# Substitutions at the interface between a nanobody and sulfite reductase

The nanobody covered a surface of sulfite reductase made up of helices and their neighbouring loops, where charged side chains lay among aliphatic and aromatic ones. The target sequence may represent a single domain of the protein. All structures and outcomes described here were computed, and none was measured experimentally.

Target sequence: MPTTIQHIIHPGATSDTPEFPDAPPEWSPAMAVERAKELGIEMTDEIREVIRVLQGAYRDEPEPPLRRLHDALEGRFAKQGGVKHLYAVFGRGPITAGCYLAGLQPPAGAVDQGFGSVA

Starting nanobody (VHH) sequence: QVQLQESGGGLVQAGGSLRLSCAASGRTSRIHKMGWFRQAPGKEREFVAAIILIVDNTKYVDSVKGRFTISRDNSKNTVYLEMNSLKPEDTAVYYCGAITDPFALHDYLSAVDYWGQGTQVTVSS

The two are predicted to dock like this:
Amino acid sequence: MPTTIQHIIHPGATSDTPEFPDAPPEWSPAMAVERAKELGIEMTDEIREVIRVLQGAYRDEPEPPLRRLHDALEGRFAKQGGVKHLYAVFGRGPITAGCYLAGLQPPAGAVDQGFGSVA
Amino acid sequence: QVQLQESGGGLVQAGGSLRLSCAASGRTSRIHKMGWFRQAPGKEREFVAAIILIVDNTKYVDSVKGRFTISRDNSKNTVYLEMNSLKPEDTAVYYCGAITDPFALHDYLSAVDYWGQGTQVTVSS
Repeated sequence: MPTTIQHIIHPGATSDTPEFPDAPPEWSPAMAVERAKELGIEMTDEIREVIRVLQGAYRDEPEPPLRRLHDALEGRFAKQGGVKHLYAVFGRGPITAGCYLAGLQPPAGAVDQGFGSVA
Repeated sequence: QVQLQESGGGLVQAGGSLRLSCAASGRTSRIHKMGWFRQAPGKEREFVAAIILIVDNTKYVDSVKGRFTISRDNSKNTVYLEMNSLKPEDTAVYYCGAITDPFALHDYLSAVDYWGQGTQVTVSS
């Protein structure tokens, strides 16, 4: 197992074509792996694609509405069964869990997210 | 900017139960994770339980699994620790900790930004 996976092993996964072109400033692939472990989720290529889709949506719109994220995931994964498929893959709501893995704040109206939220 | 106040500690016989509360005030919307920690006399503070608020995920130290439950009430900005089947070894000052850095990694104790003052739990044999 190469030591580069956690944070510096492939620091620019590529210096020419970064695996996560829309990542937030302090986010790293290693952070996503650790967060997946916290949630009991296997970090697969499909989960990495969910992260990329969500990060891209936030680059296009800094506070995207829940519907925008749902539609982005539904479209990207339509052949696999859309968001219902992703619910099974994550074992929980894929937008909130995906945002957690992606270093993003989930939109208002997602499932109960923190203090001050309407329950 | 965040203030935490614990309550619910006390003296209880072994096998008994207590429920601790941690009320958060101030800039509570910035809190990412909340945790319970404890410090027995002469020992270092140790992790007990945590909750990742946005995904409602919980973690426990092995010695309390099945006996303690962390939960939250977002409308009251409060986190709870329900402690059942208490043992004398659970005797400690219990602290609530808040983590506001959304990029903090898995080590809960070192990531705490704000601490409460603590509440004493004493379990008599």

Residues are numbered sequentially along each chain, without an antibody numbering scheme, and CDR1, CDR2 and CDR3 denote the binder's three antigen-binding loops. In each round, a script applied substitutions to the best design so far, and the variant was compared with that design.

## 1. I54T and Y108I

On first assessment, I54T with Y108I seemed to hurt predicted binding, and the starting design was kept. The binder's Ile54, in CDR2, had rested against target Tyr100 and Pro106, while its Tyr108, in CDR3, had hydrogen-bonded to target Glu38. Threonine offers less nonpolar surface, and an isoleucine side chain cannot hydrogen-bond, but the variant could not be placed reliably and the two effects were not separable.

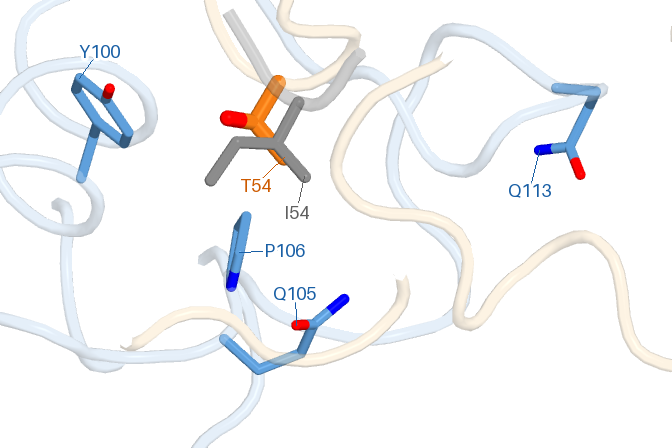
Binder substitution I54T, with the old side chain in gray, the new one in orange, and target Tyr100, Gln105, Pro106 and Gln113 in blue. Dashes in these pictures mark polar contacts in a single prediction; the discussion ignores those that don't recur across predictions.

## 2. V55S and Y108R

V55S with Y108R appeared to impair modelled binding and was discarded. In CDR2, binder Val55 had nestled against target Leu39, Ala97 and Tyr100, with a backbone hydrogen bond to Arg92. Serine plausibly suited this nonpolar site poorly, although binder Tyr108 was replaced at the same time. No dependable pose emerged to show whether the new arginine could pair with target Glu38.

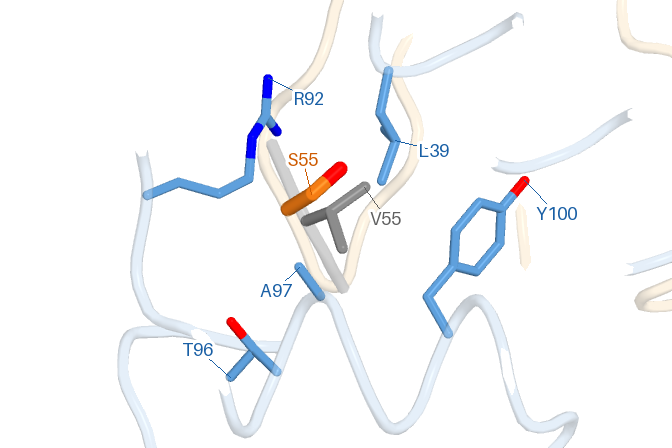
V55S beside target Leu39, Arg92, Ala97 and Tyr100, with the variant laid onto the earlier design's pose.

## 3. V55H

With V55H, predicted binding came out weaker than for the best design so far, so valine stayed. This round isolated binder position 55. Histidine is larger and more polar than valine and may have fitted badly among target Leu39, Ala97 and Tyr100, although the modelled complex was too uncertain to confirm this.

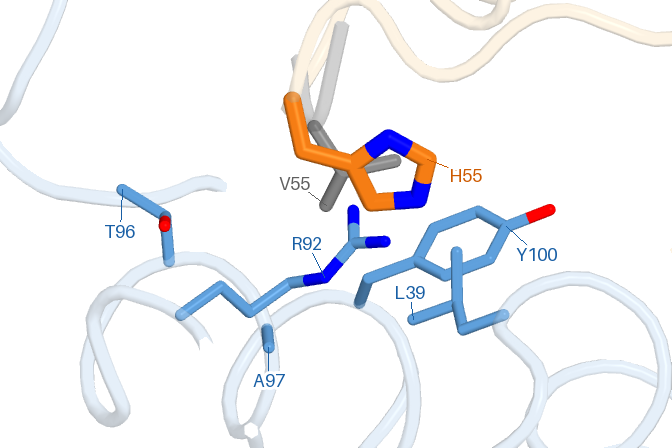
V55H superimposed on the earlier design's pose, near target Leu39, Arg92, Ala97 and Tyr100.

## 4. F103D

At first look, F103D seemed neutral for predicted binding, and it was not adopted. Binder Phe103, in CDR3, had lain against target Glu26, Trp27 and Met31, whereas aspartate formed a salt bridge with target Arg35. Binder Leu105 gained contact with target Glu34 and Glu38, and binder His106 hydrogen-bonded to that same Glu34. Meanwhile, binder Val55 lost target Leu39 and Arg92, and binder Asn57 lost its bond to the target's Glu38 backbone. These gains and losses may have cancelled.

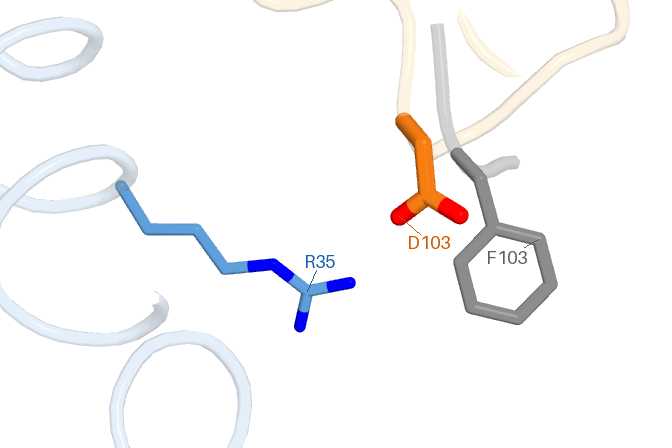
F103D and target Arg35, with the old binder laid onto the new pose.

## 5. I31S and V55H

I31S with V55H appeared to weaken computed binding, and neither was retained. Binder Ile31, in CDR1, had only grazed target Phe115, and the variant had no well-defined pose. Because V55H had already been unfavourable alone, it could account for this result, with no sign that I31S compensated.

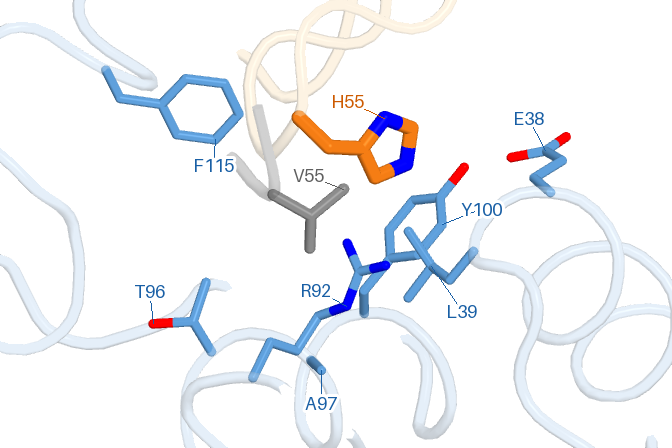
V55H among target Glu38, Leu39, Arg92, Ala97, Tyr100 and Phe115.

## 6. N57D and K59Y

With N57D and K59Y, modelled binding fell below that of the best design so far, which remained the starting sequence. In CDR2, binder Asn57 had touched target Leu39 and hydrogen-bonded to Arg92 and the Glu38 backbone; binder Lys59 had also engaged that glutamate. Adding a negative charge and removing a positive one beside an acidic residue was plausibly unfavourable, but no trustworthy pose was available to check.

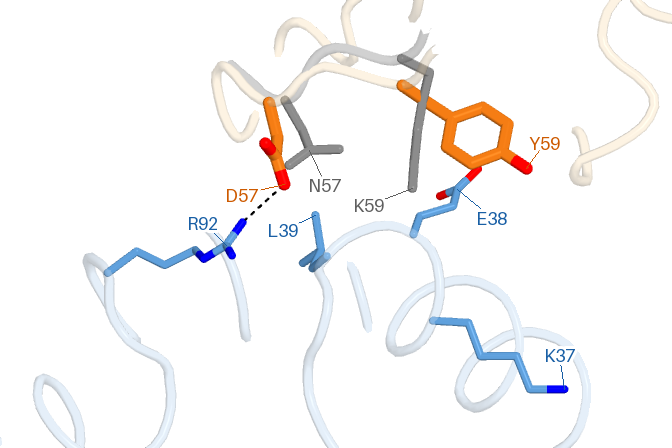
N57D and K59Y near target Lys37, Glu38, Leu39 and Arg92.

## 7. H32F and K33A

An initial assessment suggested that H32F with K33A helped predicted binding, and both CDR1 substitutions were carried forward. Binder Phe32 lay against target Tyr100, as histidine had, perhaps offering a better nonpolar partner for the ring. Binder Ala33 gave up the lysine's salt bridge to target Glu38, and binder Lys59 took over that pairing.

Elsewhere, binder Arg30 gained a salt bridge with target Glu63, and binder Ala104 a backbone hydrogen bond to target Arg35. Binder Tyr108 lost its bond to target Glu38, and binder Asn57 its bond to that residue's backbone. Neither substitution could be credited alone.

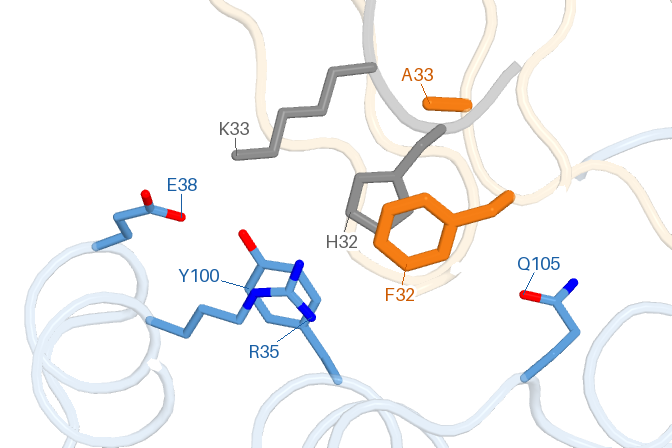
H32F and K33A with target Arg35, Glu38, Tyr100 and Gln105.

## 8. L53D and V55I

L53D with V55I appeared to impair predicted binding severely, and the pair was dropped. In CDR2, binder Leu53 had contacted target Phe115, and binder Val55 had contacted target Leu39 and Tyr100. A carboxylate is costly to bury against an aromatic ring, and isoleucine may have crowded the valine site. Either could have contributed, and the variant's position on the target was unresolved.

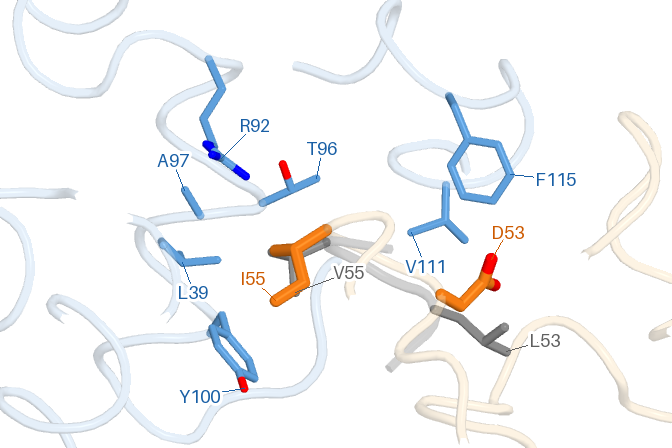
L53D and V55I with target Leu39, Arg92, Tyr100, Val111 and Phe115.

## 9. T28P and S29W

With T28P and S29W, computed binding came out weaker than for the best design so far, and neither was kept. Both CDR1 positions had been only lightly engaged. Binder Pro28 now pressed against target Phe115, binder Trp29 against target Gly116, and binder Leu105 against target Arg35. The added contacts did not explain the decline; a cost in loop conformation was one possibility.

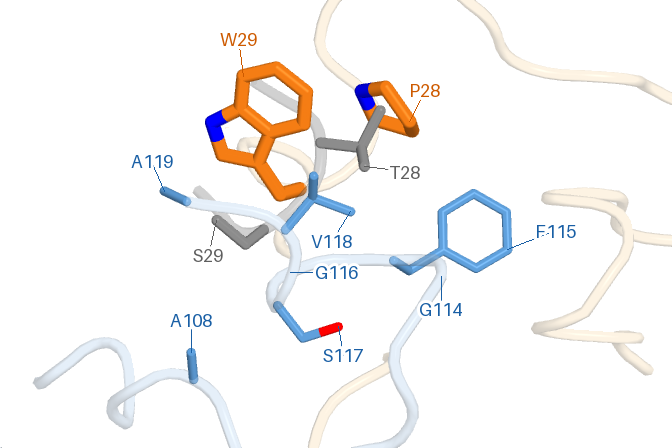
T28P and S29W beside target Ala108 and the stretch from Gly114 to Ala119.

## 10. F32N and F103H

On first assessment, F32N with F103H seemed to hurt modelled binding, so both phenylalanines stayed. Binder Asn32 exchanged ring contact with target Tyr100 for a hydrogen bond to target Gln105. Binder His103 preserved contact with target Pro24, Glu26, Trp27, Met31 and Gly103, and added a hydrogen bond to that glycine's backbone. The new polar bonds may not have repaid the loss of nonpolar burial.

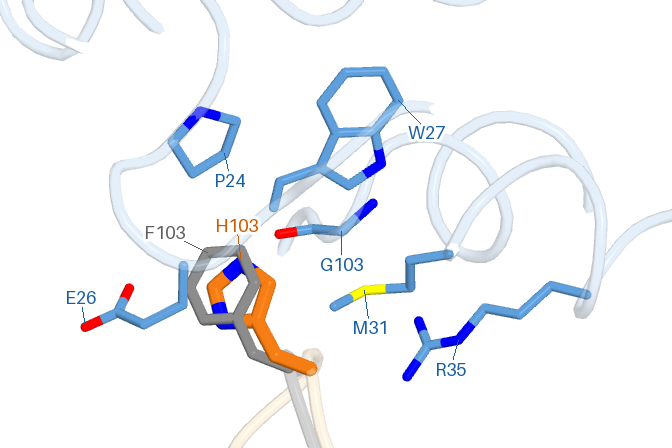
F103H against target Pro24, Glu26, Trp27, Met31, Arg35 and Gly103.

## 11. N57L

N57L appeared to improve predicted binding greatly and was carried forward. Binder Asn57 had been hydrogen-bonded to target Glu38, whereas leucine lay against both that glutamate and target Tyr100. The gain probably came from covering the tyrosine ring and the glutamate's aliphatic stem with a side chain that sheds water easily. It came despite the loss of contact between the binder's framework Asn77 and target Phe115.

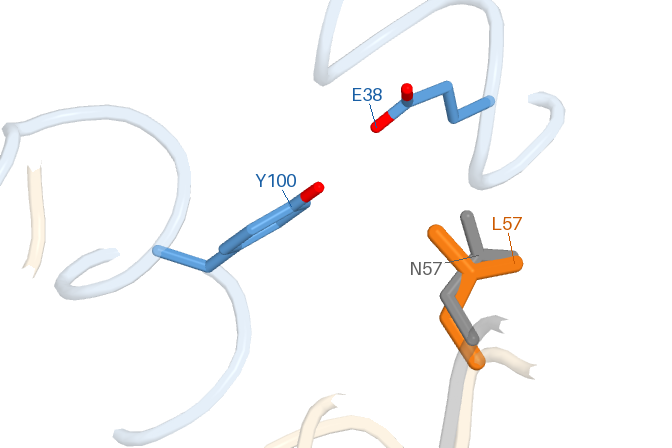
N57L with target Glu38 and Tyr100.

## 12. F32V and F103P

With F32V and F103P, predicted binding was about equal to that of the best design so far, which was retained. Binder Val32 lost target Tyr100 and only brushed Gln105 and Pro106. Binder Pro103 kept target Glu26 and Gly103, lost Pro24, Trp27 and Met31, and made a backbone hydrogen bond to Arg35.

Rearrangements may have compensated: binder Leu105 reached target Tyr100, and binder Arg30 and Pro102 engaged target Gln105. In turn, binder Ile31, Ala104 and His106 lost their links to target Gln105, Arg35 and Glu34, respectively.

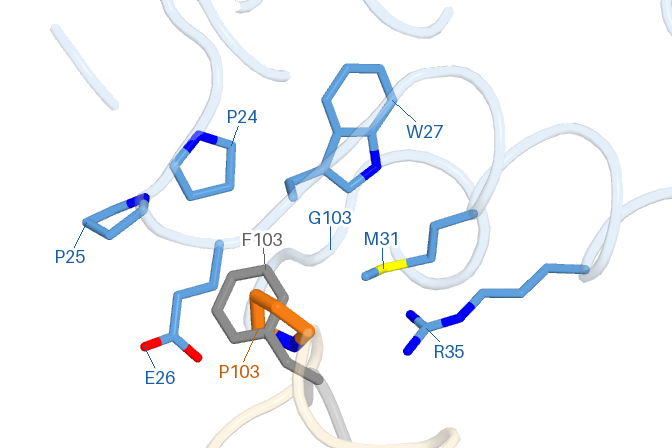
F103P near target Pro24, Glu26, Trp27, Met31, Arg35 and Gly103.

## 13. P102I

At first look, P102I seemed to help computed binding, and it was adopted. This CDR3 position kept its backbone hydrogen bond to target Arg35, while its packing moved from target Gly103 to Leu104 and Gln105. Binder Leu57 also gained contact with target Leu39, although binder Ile31 lost its backbone bond to target Gln105. The longer, branched side chain probably reached surface that proline had left uncovered.

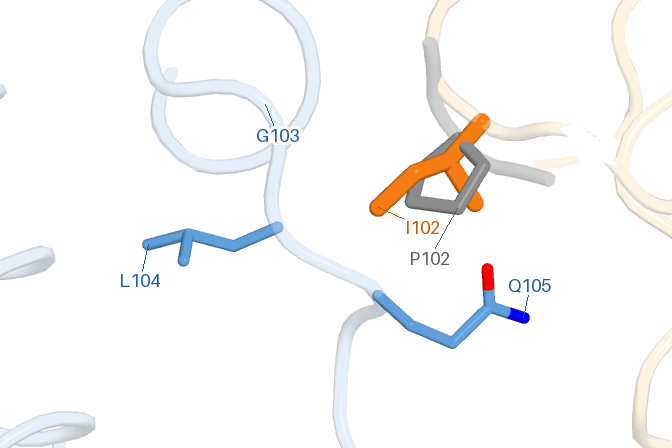
P102I beside target Gly103, Leu104 and Gln105.

## 14. D101N

D101N appeared to have no appreciable effect on predicted binding and was not kept. Binder Asp101, in CDR3, had lain near the like charge of target Glu26 in the starting design, but by this stage it made no persistent contact. Asparagine only skimmed that glutamate, suggesting that there was little repulsion to relieve.

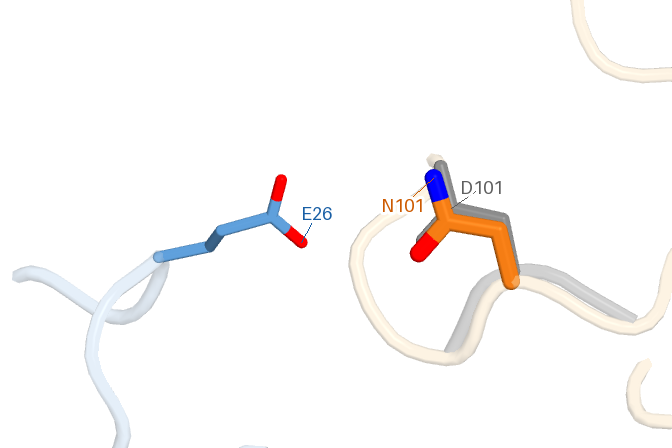
D101N and target Glu26.

## 15. H106D

With H106D, modelled binding roughly matched that of the best design so far, and histidine stayed. Binder His106, in CDR3, had leaned on target Glu34, whereas aspartate found no lasting partner. The original contact therefore seemed to contribute little.

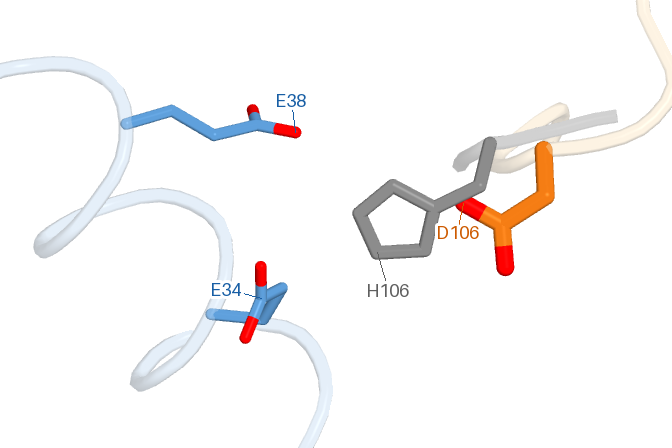
H106D with target Glu34 and Glu38.

## 16. A104W

An initial assessment suggested that A104W hurt predicted binding, and it was rejected. This CDR3 position kept its hydrogen bond to target Arg35, made through the backbone, but the large indole gained no packing. Binder Leu57 also lost contact with target Tyr100, so the added bulk may have disturbed the fit of CDR2.

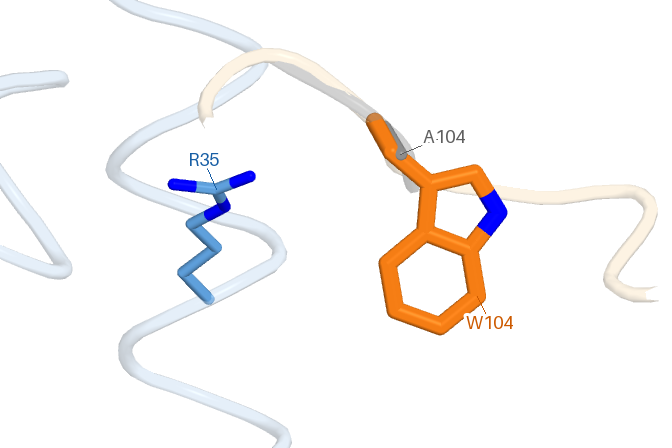
A104W and target Arg35.

## 17. F32N and I102V

F32N with I102V appeared to impair computed binding, and neither was carried forward. Binder Asn32 contacted target Pro106 in place of Tyr100, and binder Val102 kept the backbone bond to target Arg35 but no longer reached Leu104 or Gln105. The nanobody shifted, bringing its Ile54 to target Thr96 and Val111 while separating its Leu57, Ala104 and Leu105 from target Leu39, Arg35 and Met31, respectively. Reduced nonpolar packing was a likely cause, though neither substitution was tested alone.

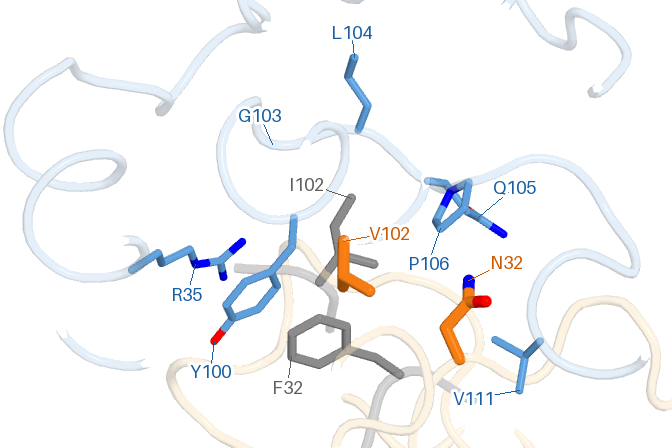
F32N and I102V among target Arg35, Tyr100, Leu104, Gln105 and Pro106.

## 18. I54S and L105G

With I54S and L105G, predicted binding came out stronger than for the best design so far, and both were kept. Binder Ser54 retained contact with target Pro106 but not Tyr100, and binder Gly105 gave up the leucine's packing against target Met31 and Arg35. These losses did not explain the gain. Reduced crowding or a more relaxed CDR3 backbone was possible, but the contributions could not be separated.

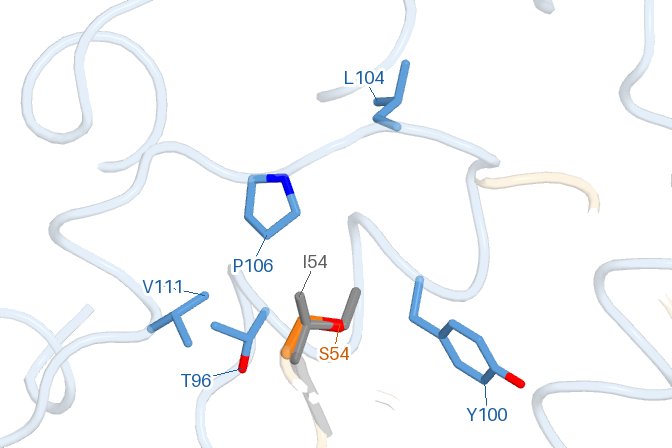
I54S with target Thr96, Tyr100, Leu104, Pro106 and Val111.

## The resulting design

The best design overall came from round 18 and carried H32F, K33A, I54S, N57L, P102I and L105G. Its predicted binding was far better than that of the starting nanobody, and its interface was modelled with confidence.

Final sequence: QVQLQESGGGLVQAGGSLRLSCAASGRTSRIFAMGWFRQAPGKEREFVAAIILSVDLTKYVDSVKGRFTISRDNSKNTVYLEMNSLKPEDTAVYYCGAITDIFAGHDYLSAVDYWGQGTQVTVSS

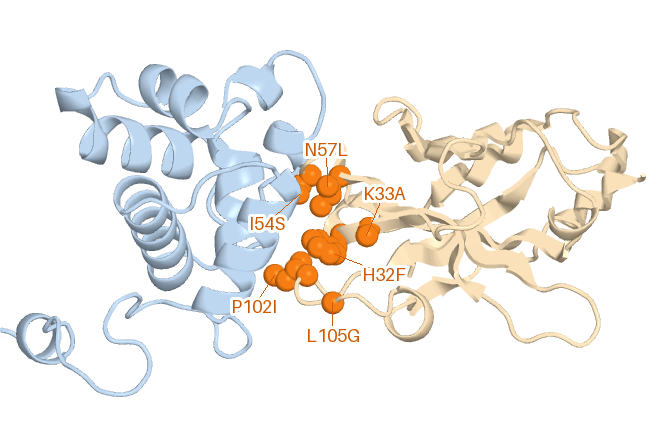
The whole final complex, with the target in pale blue, the binder in pale orange, and side chains that differ from the start as orange spheres.

## What the predictions favoured

The predictions favoured nonpolar coverage of target Tyr100 and Leu39. Binder Phe32, Ile52, Val55 and Leu57 gathered around the tyrosine, with Val55 and Leu57 also reaching the leucine. Single substitutions strongly supported leucine over asparagine at binder position 57, and supported compact valine over histidine at 55. Beside this cluster, binder Lys59 supplied a positive partner for target Glu38.

In CDR3, the predictions favoured isoleucine at position 102, packing against target Leu104 and Gln105 while its backbone bonded to target Arg35. Binder Phe103 covered the patch around target Trp27 and Met31, although variants with aspartate or proline there fared about equally. Small residues were favoured as a pair at binder positions 54 and 105, while the changes at 101 and 106 made little difference.

The clearest things to avoid in the binder were histidine at 55 and a bulky tryptophan at 104. Asparagine at 32, aspartate at 53 or 57, proline and tryptophan at 28 and 29, and replacement of Tyr108 also accompanied weaker predicted binding, but were tested only in pairs. Overall, the models favoured well-fitted nonpolar side chains at the centre of the site, and added contacts alone did not ensure a gain.